Designing an antibody against a type 11 methyltransferase

How does an antibody grip a surface made mostly of polar loops? This site on a type 11 methyltransferase from Thermodesulfobacteriota mixes histidines and tyrosines with charges of both signs. Covering such groups strips away their water, a cost the binder must repay with hydrogen bonds, ion pairs and close packing.

Target: MGFYYWYSTITGHFKKSNIEKWFRGIGKETLKMLGIKKGQNLLDFGAGMGYYSLLAAQISQTGKVYAIDRDRSCLKNIKKIAHKEGIKNIEVINAQGEIFLPFKDGVIDVVLLYDVLHSHYFTPNKRIKLLKEIYRISKHEGLISVYPKHMDLEEIKKDMKMANFCLVEELALTVIHDNSLIKDRVLNFKKY

Starting Fv: VH: EVQLLESGGGLVQPGGSLRLSCAASGFEIGDHELSWVRQAPGKGLEWVSAIHYDADDIYYADSVKGRFTISRDNSKNTLYLQMNSLRAEDTAVYYCAKSRSKDPAFDFWGQGTLVTVSS VL: DIQMTQSPSSLSASVGDRVTITCRASQSIGNNLNWYQQKPGKAPKLLIYATSSLQSGVPSRFSGSGSGTDFTLTISSLQPEDFATYYCQQLQYGITTFGQGTKVEIK

Folding the sequences together gives this model.
């Protein structure tokens, strides 16, 4: 049974060809082009449907993937899919409205902030507090990748700079948002 | 299956109080933004208040600030709206609504409960 | 606060017509704009979120476009079940505002 079979069965999302294409190859291609490698510790903040978390865990293998979301049903689904697919290096974390991230200083290689810093939920002050926490937990030269689908591009660049991150590249990648595959801009930052 | 069921509406005199309840099922209310939206007879939709997943993120429309209090009880999976110092202009059907997570929008609504403020 | 102005306030159209409703924000809201349909005696129903994303179960004759301050809901071929009142909604900075509504009447 393939990865997409368990995803569809557990989430109830049948006959979604874009989700199938994502899990059959496009998603791993995107994550590898982003720079995800074997052995990395990765945080997927706002993991949602697990589009990035589940595949990142398969790429990293010996590293640990942390899927954070406030939606317990999403996290339950990620956990069930990981179990059925034999993925053992993923941990789900329910964020109950706290900005504090439950990690030691300097332990995360890659942080994904993919369509999660929506201004409706993250006031400017809350965004900066979160980004400072991400700075704390990130390794030296750690990668922070941002998909700013619903954010003002200059606002997110300003916030990342205020949190002491450096923009290192802008990439055109195939990303998944909802049930759509789109080629869109991703901003990569580093902690130096 | 997501469901929202409002209750507690009724007739009340100006200056009086009411507490509305919204019983939720099919999701954990602590994980989502929840709102009260009202509609006066023959009028448009007016957002009243929201409570986000963060306990410190409570918002009110200017028209109800200081008079209404939104709250929730996660153990009962129930949202509340305490309405004090009611005025005739507060007469409306009151809906509770659940928001989507990443692209916020009210994807589920209750049936509404009527509040009538009249002498 | 951000003010949302819909145009027109009401319109009459025939089955099969293309209907366009506009919504203007008093300041830029990016793509943080949703559309709702409400039929008499019923709760509102989400049609479109994030300006142009179609909610599950909504017919493809509905579409949304725009950015910044000016947004449009289009019904490509009006059906009898589409007479209703339509509302735009913005969400930003923890609060939300609805437009005043557009009533669509079918002749």
């Amino acid at each position: 049974m393939g990865f997409y079979y368990w995803y569809s069965t557990i989430t109830g999302h049948f006959k979604k060809s874009n989700i199938e294409k994502w899990f059959r190859g496009i998603g791993k291609e995107t994550l590898k082009m982003l720079g995800i490698k074997k052995g990395q510790n990765l945080l997927d903040f706002g993991a949602g449907m697990g589009y990035y978390s589940l595949l990142a865990a398969q790429i990293s293998q010996t590293g640990k993937v942390y899927a954070i979301d406030r939606d317990r049903s999403c996290l339950k689904n990620i956990k069930k899919i990981a179990h059925k697919e034999g993925i053992k290096n993923i941990e789900v974390i329910n964020a109950q409205g706290e900005i504090f991230l439950p990690f030691k200083d300097g332990v995360i290689d890659v942080v994904l902030l993919y369509d999660v810093l929506h201004s409706h939920y993250f006031t400017p002050n809350k965004r900066i507090k979160l980004l400072k926490e991400i700075y704390r937990i990130s390794k030296h030269e750690g990668l922070i990748s941002v998909y700013p689908k619903h954010m003002d591009l200059e606002e997110i660049k300003k916030d990342m700079k205020m949190a002491n991150f450096c923009l290192v590249e802008e990439l055109a990648l195939t990303v998944i948002h909802d049930n759509s595959l789109i080629k869109d801009r991703v901003l990569n930052f580093k902690k130096y | 299956e997501v469901q929202l069921l409002e209750s507690g509406g009724g007739l009340v005199q100006p200056g009086g109080s009411l507490r509305l309840s919204c019983a939720a099922s099919g999701f954990e209310i602590g994980d989502h933004e929840l709102s009260w939206v009202r509609q006066a007879p023959g009028k448009g939709l007016e957002w009243v208040s929201a409570i986000h997943y963060d306990a410190d993120d409570i918002y009110y429309a200017d028209s109800v600030k200081g008079r209404f209090t939104i709250s929730r009880d996660n153990s009962k999976n129930t949202l509340y709206l305490q309405m004090n110092s009611l005025r005739a202009e507060d007469t409306a059907v009151y809906y509770c609504a659940k928001s989507r997570s990443k692209d916020p929008a009210f994807d589920f609504w209750g049936q509404g409960t009527l509040v009538t403020v009249s002498s | 606060d951000i003010q949302m102005t819909q145009s027109p306030s009401s319109l009459s159209a025939s089955v099969g017509d293309r209907v366009t409703i506009t919504c203007r924000a008093s300041q830029s809201i990016g793509n943080n704009l949703n559309w709702y349909q409400q039929k008499p005696g019923k709760a509102p129903k989400l049609l479109i979120y994030a300006t142009s994303s179609l909610q599950s179960g909504v017919p493809s004759r509905f579409s949304g476009s725009g950015s910044g301050t000016d947004f449009t809901l289009t019904i490509s071929s009006l059906q009898p079940e589409d007479f209703a009142t339509y509302y735009c909604q913005q969400l930003q900075y923890g609060i939300t505002t609805f437009g005043q509504g557009t009533k669509v009447e079918i002749k």

The structures and the direction of each binding change come from computation, with no measurement to confirm them. Antibody residues carry the prefix VH or VL, and unprefixed residues are the target's. Numbering is sequential along each chain. Each variant is built on and compared with the reference, the best design so far.

1. With VH His52→Glu and VL Leu91→Ile, the predicted result is a large loss of binding relative to the reference. VH His52, in CDR-H2, lies against His120 and Tyr121, and VL Leu91, in CDR-L3, also meets His120. The variant cannot be placed reliably, so its contacts are unknown, but burying a carboxylate against these rings may be costly.

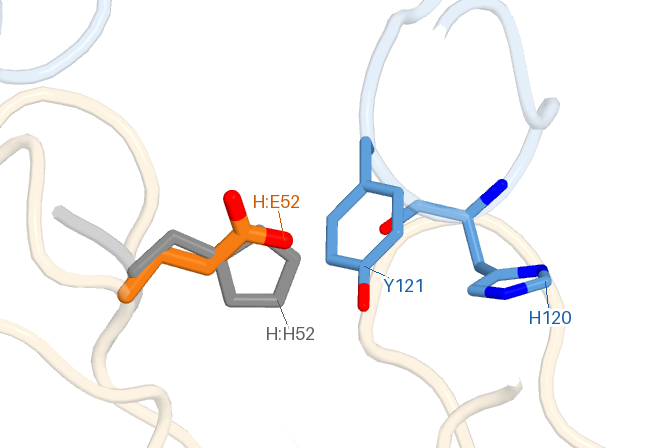
VH His52→Glu near His120 and Tyr121, with the old side chain gray, the new one orange and target residues blue. These views use one predicted model apiece and draw its polar contacts as dashes; the discussion ignores those that don't recur across predictions.

2. Under VH Tyr59→Gln and VH Asp103→Tyr, predicted binding is severely impaired. VH Tyr59 has no lasting contact, while VH Asp103, in CDR-H3, hydrogen-bonds to His150 and His177 despite the nearby negative charges of Asp115 and Asp178. No dependable complex emerges. Tyrosine would relieve the repulsion, but perhaps at the price of crowding and lost bonds.

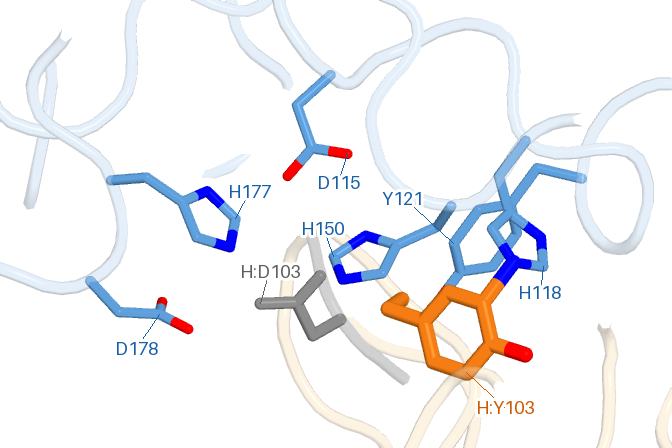
VH Asp103→Tyr among Asp115, His150, His177 and Asp178.

3. There is reason to expect that VH Arg100→Thr with VH Lys102→Ile makes binding much weaker. In the reference, VH Arg100 forms a salt bridge with Asp178, and VH Lys102 hydrogen-bonds to the backbone of Gly46 and Tyr114. The variant's position is unresolved. Removing both positive charges plausibly leaves CDR-H3 ill suited to this acidic patch.

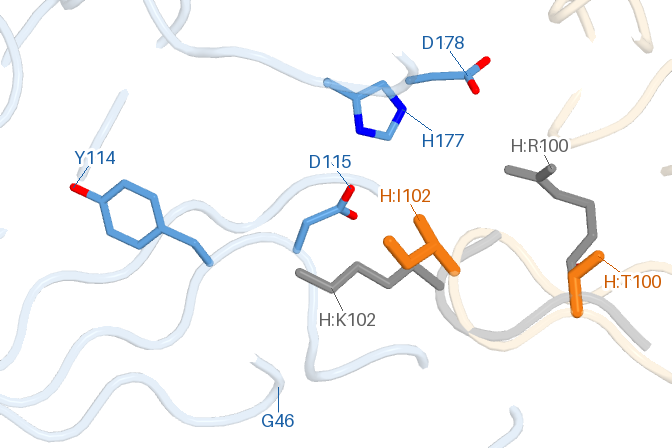
VH Arg100→Thr and VH Lys102→Ile with Gly46, Tyr114, Asp115 and Asp178.

4. Modelled binding with VH Pro104→Leu and VL Tyr93→Asn worsens sharply. VH Pro104 nestles against His118, His120 and Tyr121, and VL Tyr93 rests on Ser119. With no trustworthy structure of the variant, we can only suspect that the two rings supply a fit, and proline a rigidity, that their replacements lack.

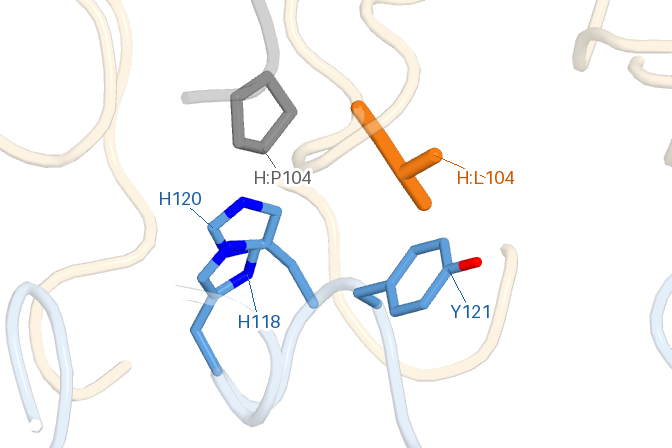
VH Pro104→Leu beside His118, His120 and Tyr121.

5. For the VH Tyr53→Phe and VL Gly94→Thr variant, predicted binding improves. VH Phe53 keeps the ring contacts with Arg70 and Tyr121 but loses Gly97. VL Thr94 gives up glycine's backbone hydrogen bonding to His120 and only grazes the target. However, the backbones of VL Gln92 and VL Tyr93 now bond to Ser119 and His120 respectively, and VL Asn32 bonds to His150. CDR-L3 may be better seated, though neither mutation can be credited alone. This variant becomes the reference.

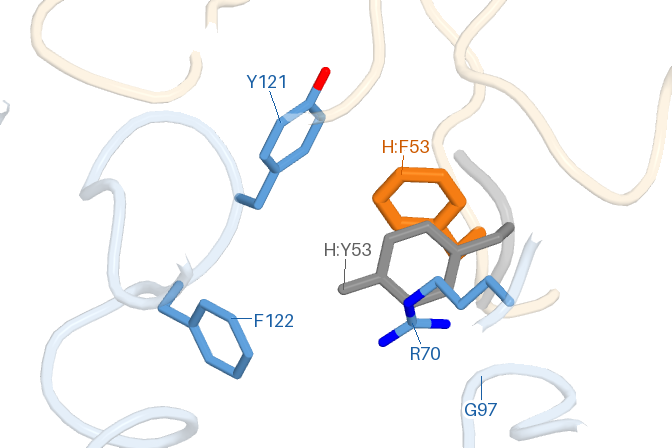
VH Tyr53→Phe with Arg70, Gly97 and Tyr121.

6. VH Lys102→Asn with VL Thr94→Gln is predicted to be about neutral for binding. VH Asn102 loses the lysine's bonds to Gly46 and Tyr114 and hardly reaches Asp115, while VH Arg100 loses its backbone bond to Tyr121. In exchange, the longer VL Gln94 bonds to the backbone of Ser119 and His120, and VH Ser101 bonds to Asp71. These effects may cancel, and the reference stays.

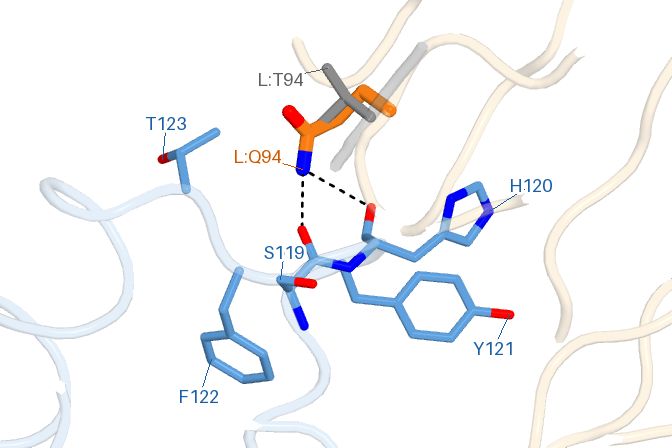
VL Thr94→Gln beside Ser119, His120 and Thr123.

7. For VH Arg100→Phe with VH Ser101→Arg, the computed result is a large loss of binding. VH Arg101 forms a salt bridge with Asp71, but VH Phe100 finds no steady partner. The bridge to Asp178 disappears, along with both positions' backbone bonds to Tyr121 and the distant bridge from VH Glu28 to Arg72. Moving the charge by one residue apparently cannot replace this network.

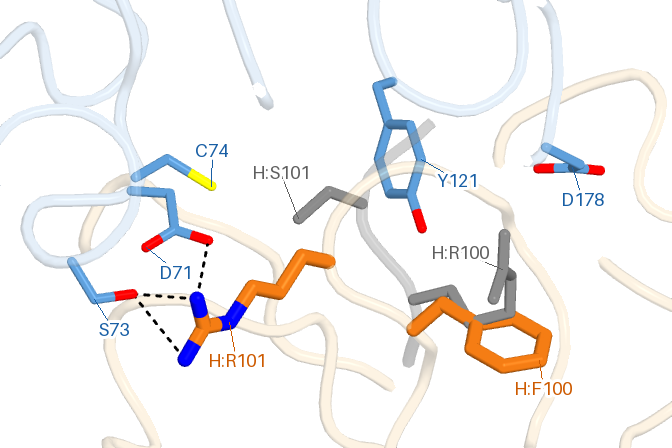
VH Arg100→Phe and VH Ser101→Arg with Asp71, Tyr121 and Asp178.

8. Under VH Asp31→Tyr and VH His52→Ser, binding is expected to be badly impaired. VH Asp31, in CDR-H1, sits close to the like-charged Asp71 but holds Arg72 through a salt bridge and a bond to its backbone. The variant has no reliable placement. Tyrosine cannot form that ion pair, and serine is probably too small to cover His120 and Tyr121.

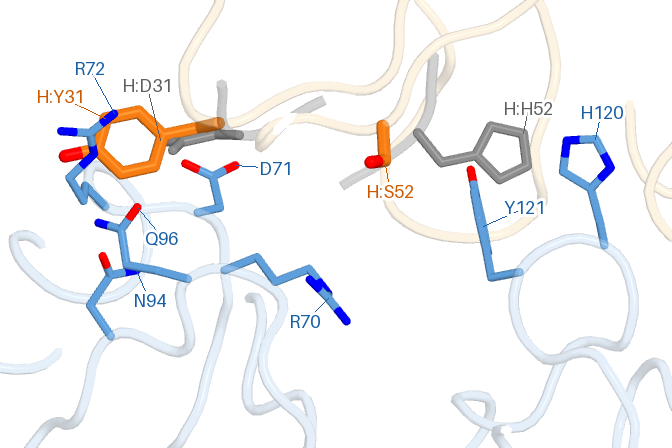
VH Asp31→Tyr and VH His52→Ser near Arg72, His120 and Tyr121, with the variant laid onto the reference pose.

9. The models give reason to expect that VH Asp31→Trp with VH Glu33→Met makes binding far weaker. Besides the charge facing Arg72, this removes the VH Glu33 carboxylate, which hydrogen-bonds to His120 and Tyr121 in the starting design. Again the complex is uncertain. Hydrophobic bulk seems a poor substitute for these acids, though their separate contributions are unknown.

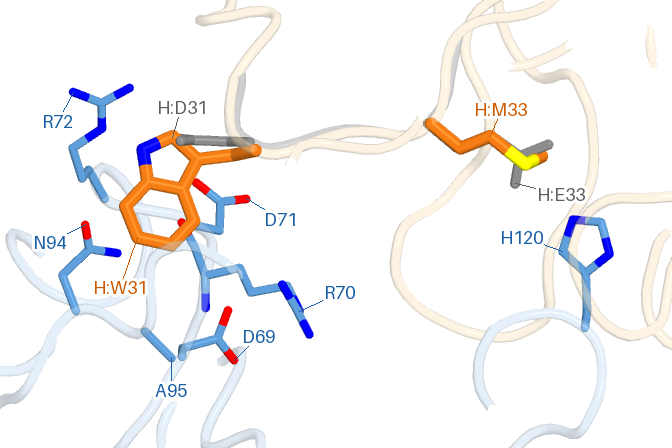
VH Asp31→Trp and VH Glu33→Met near Arg70, Arg72 and His120, with the variant laid onto the reference pose.

10. Predicted binding with VL Gly30→Leu and VL Asn31→Ser improves. In CDR-L1, the glycine has no steady contact, whereas VL Leu30 reaches Met151 and Asp152, and VL Ser31 keeps the hydrogen bond to His150. The added packing may outweigh the bonds lost from VL Asn32 to His150 and VL Gln92 to Ser119, and a lost salt bridge from VH Asp54 to Lys126. Both mutations are carried forward.

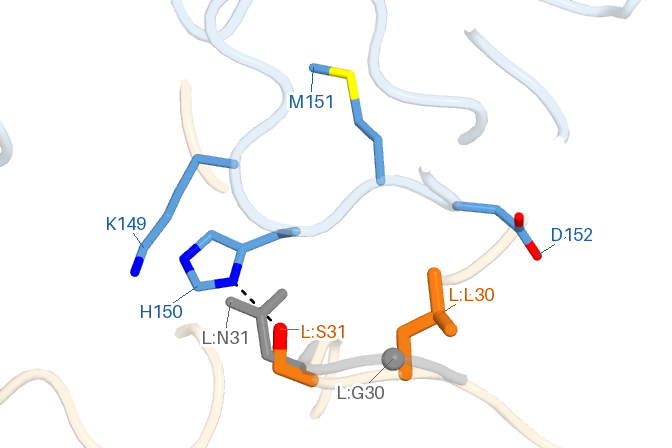
VL Gly30→Leu and VL Asn31→Ser beside His150, Met151 and Asp152.

11. With VH Asp54→Ser and VL Leu30→Met, the models point to improved binding. VH Asp54 only brushes the target, including Glu98 and Lys126, while the smaller, neutral serine settles against Gly97. VL Met30 keeps leucine's partners, and new hydrogen bonds join the VH Ser101 backbone to Arg70 and VL Tyr93 to Glu155. Shedding a poorly paired charge may help, though it is not tested alone. This is the new reference.

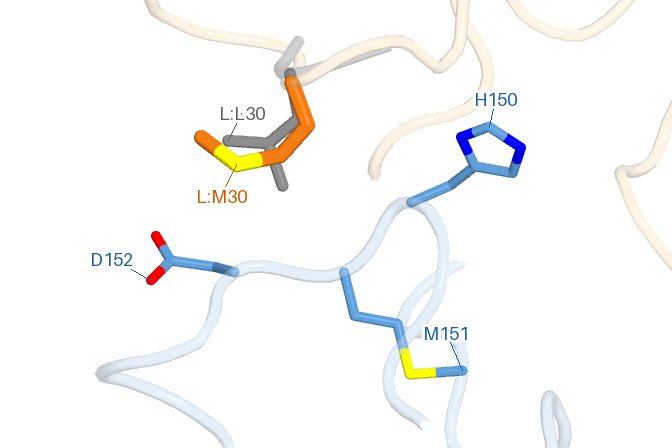
VL Leu30→Met beside Met151 and Asp152.

12. VH Ser101→Tyr with VL Leu91→Ile is roughly neutral for computed binding. VH Tyr101 trades backbone bonds to Arg70 and Tyr121 for packing against Tyr121, and VL Ile91 meets His120 as leucine does. The reference is unchanged. Since isoleucine is tolerated here, VH Glu52 becomes the likelier cause of the loss in variant 1.

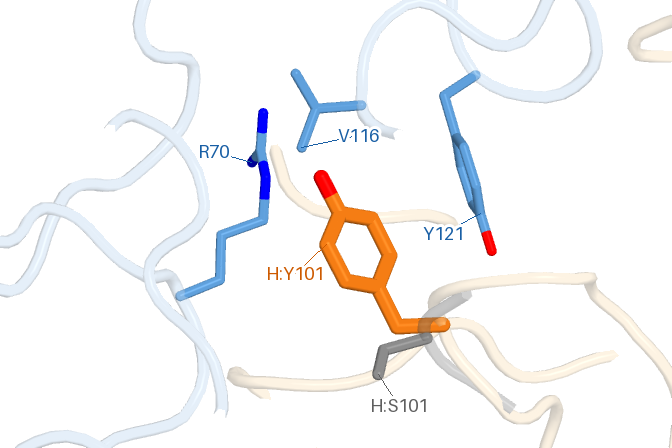
VH Ser101→Tyr with Arg70, Val116 and Tyr121.

13. For VL Asn32→Tyr with VL Thr94→Ser, the prediction is a large loss of binding. VL Tyr32 lies against His118 and His150 and still bonds to the His150 backbone, but loses asparagine's hydrogen bond to His118. VL Ser94 stays as peripheral as threonine. Despite some new contacts elsewhere, VH Arg100 and VH Ser101 lose their backbone bonds to Tyr121, suggesting that the larger ring disturbs the fit across both chains.

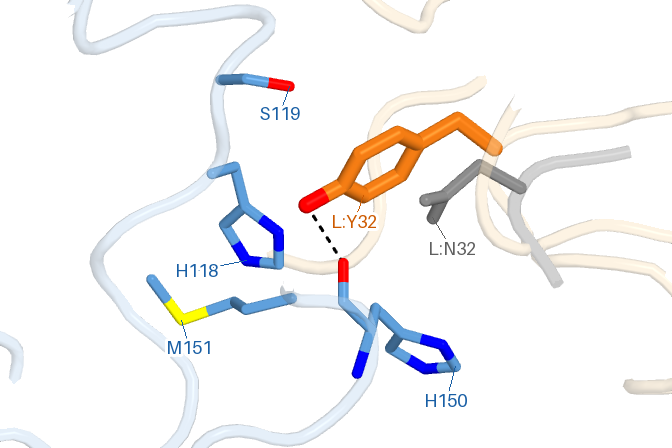
VL Asn32→Tyr beside His118 and His150.

14. Under VL Leu91→Tyr and VL Tyr93→Leu, modelled binding is strongly impaired. Though larger than leucine, VL Tyr91 only skims His118 and His120. VL Leu93 keeps the backbone bond to His120 but loses the Ser119 contact and, lacking a hydroxyl, the bond to Glu155. VH Pro104 also parts from His118, and VH His52 from Tyr121. Small gains at VL Gln92 and VL Thr94 apparently cannot compensate.

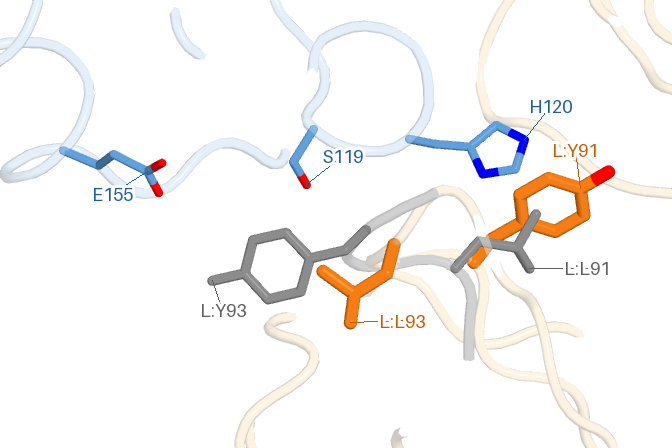
VL Leu91→Tyr and VL Tyr93→Leu with Ser119, His120 and Glu155.

15. We can expect that VH His52→Ile with VH Asp56→Ala makes binding neither much stronger nor much weaker. VH Ile52 leaves His120 but keeps Tyr121 and gains a backbone bond to Arg70, while VH Ser101 loses its own. VH Phe53 adds contacts with Gln96, Gly97 and Phe122, and VH position 56 has no steady contact either way. Nonpolar bulk seems able to stand in for histidine, but the reference is retained.

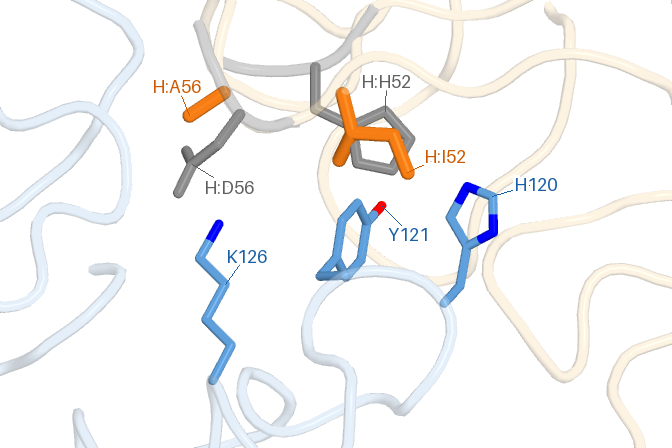
VH His52→Ile and VH Asp56→Ala with His120, Tyr121 and Lys126.

The best design is variant 11, predicted to bind far better than the starting Fv. It carries VH Tyr53→Phe and Asp54→Ser, with VL Gly30→Met, Asn31→Ser and Gly94→Thr.

Final Fv: VH: EVQLLESGGGLVQPGGSLRLSCAASGFEIGDHELSWVRQAPGKGLEWVSAIHFSADDIYYADSVKGRFTISRDNSKNTLYLQMNSLRAEDTAVYYCAKSRSKDPAFDFWGQGTLVTVSS VL: DIQMTQSPSSLSASVGDRVTITCRASQSIMSNLNWYQQKPGKAPKLLIYATSSLQSGVPSRFSGSGSGTDFTLTISSLQPEDFATYYCQQLQYTITTFGQGTKVEIK

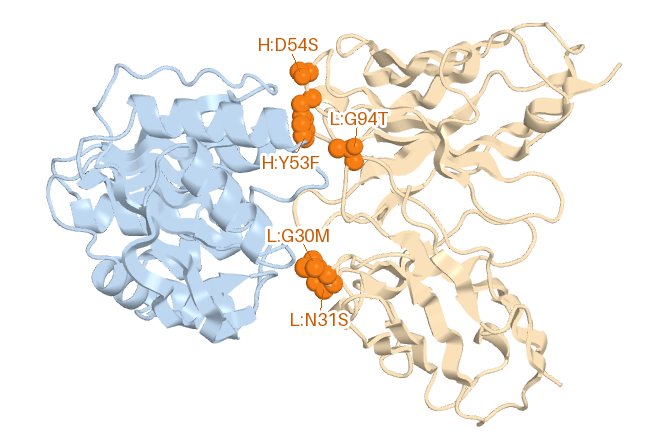
The final complex, with the target pale blue, the antibody pale orange and side chains that differ from the start as orange spheres.

What does this target want? Because mutations come in pairs, single-position preferences are inferences. The predictions favor close packing around His118, His120 and Tyr121, supplied by VH Pro104, VH Phe53, histidine or isoleucine at VH 52, and leucine or isoleucine at VL 91. Around this core they favor specific polar partners: VH Asp31 for Arg72, VH Glu33 for His120, VH Arg100 for Asp178, VH Asp103 for His177, VL Asn32 for His118 and VL Tyr93 for Glu155.

At the edges, they favor a hydrophobic side chain at VL 30 to reach Met151, and small polar ones at VL 31 and VH 54. VH 101, VH 102 and VL 94 accept some substitutions. The changes to avoid are an acid at VH 52, loss of the arginine at VH 100, and large aromatic rings at VH 31, VH 103, VL 32 or VL 91, each of which accompanies a steep fall in predicted binding.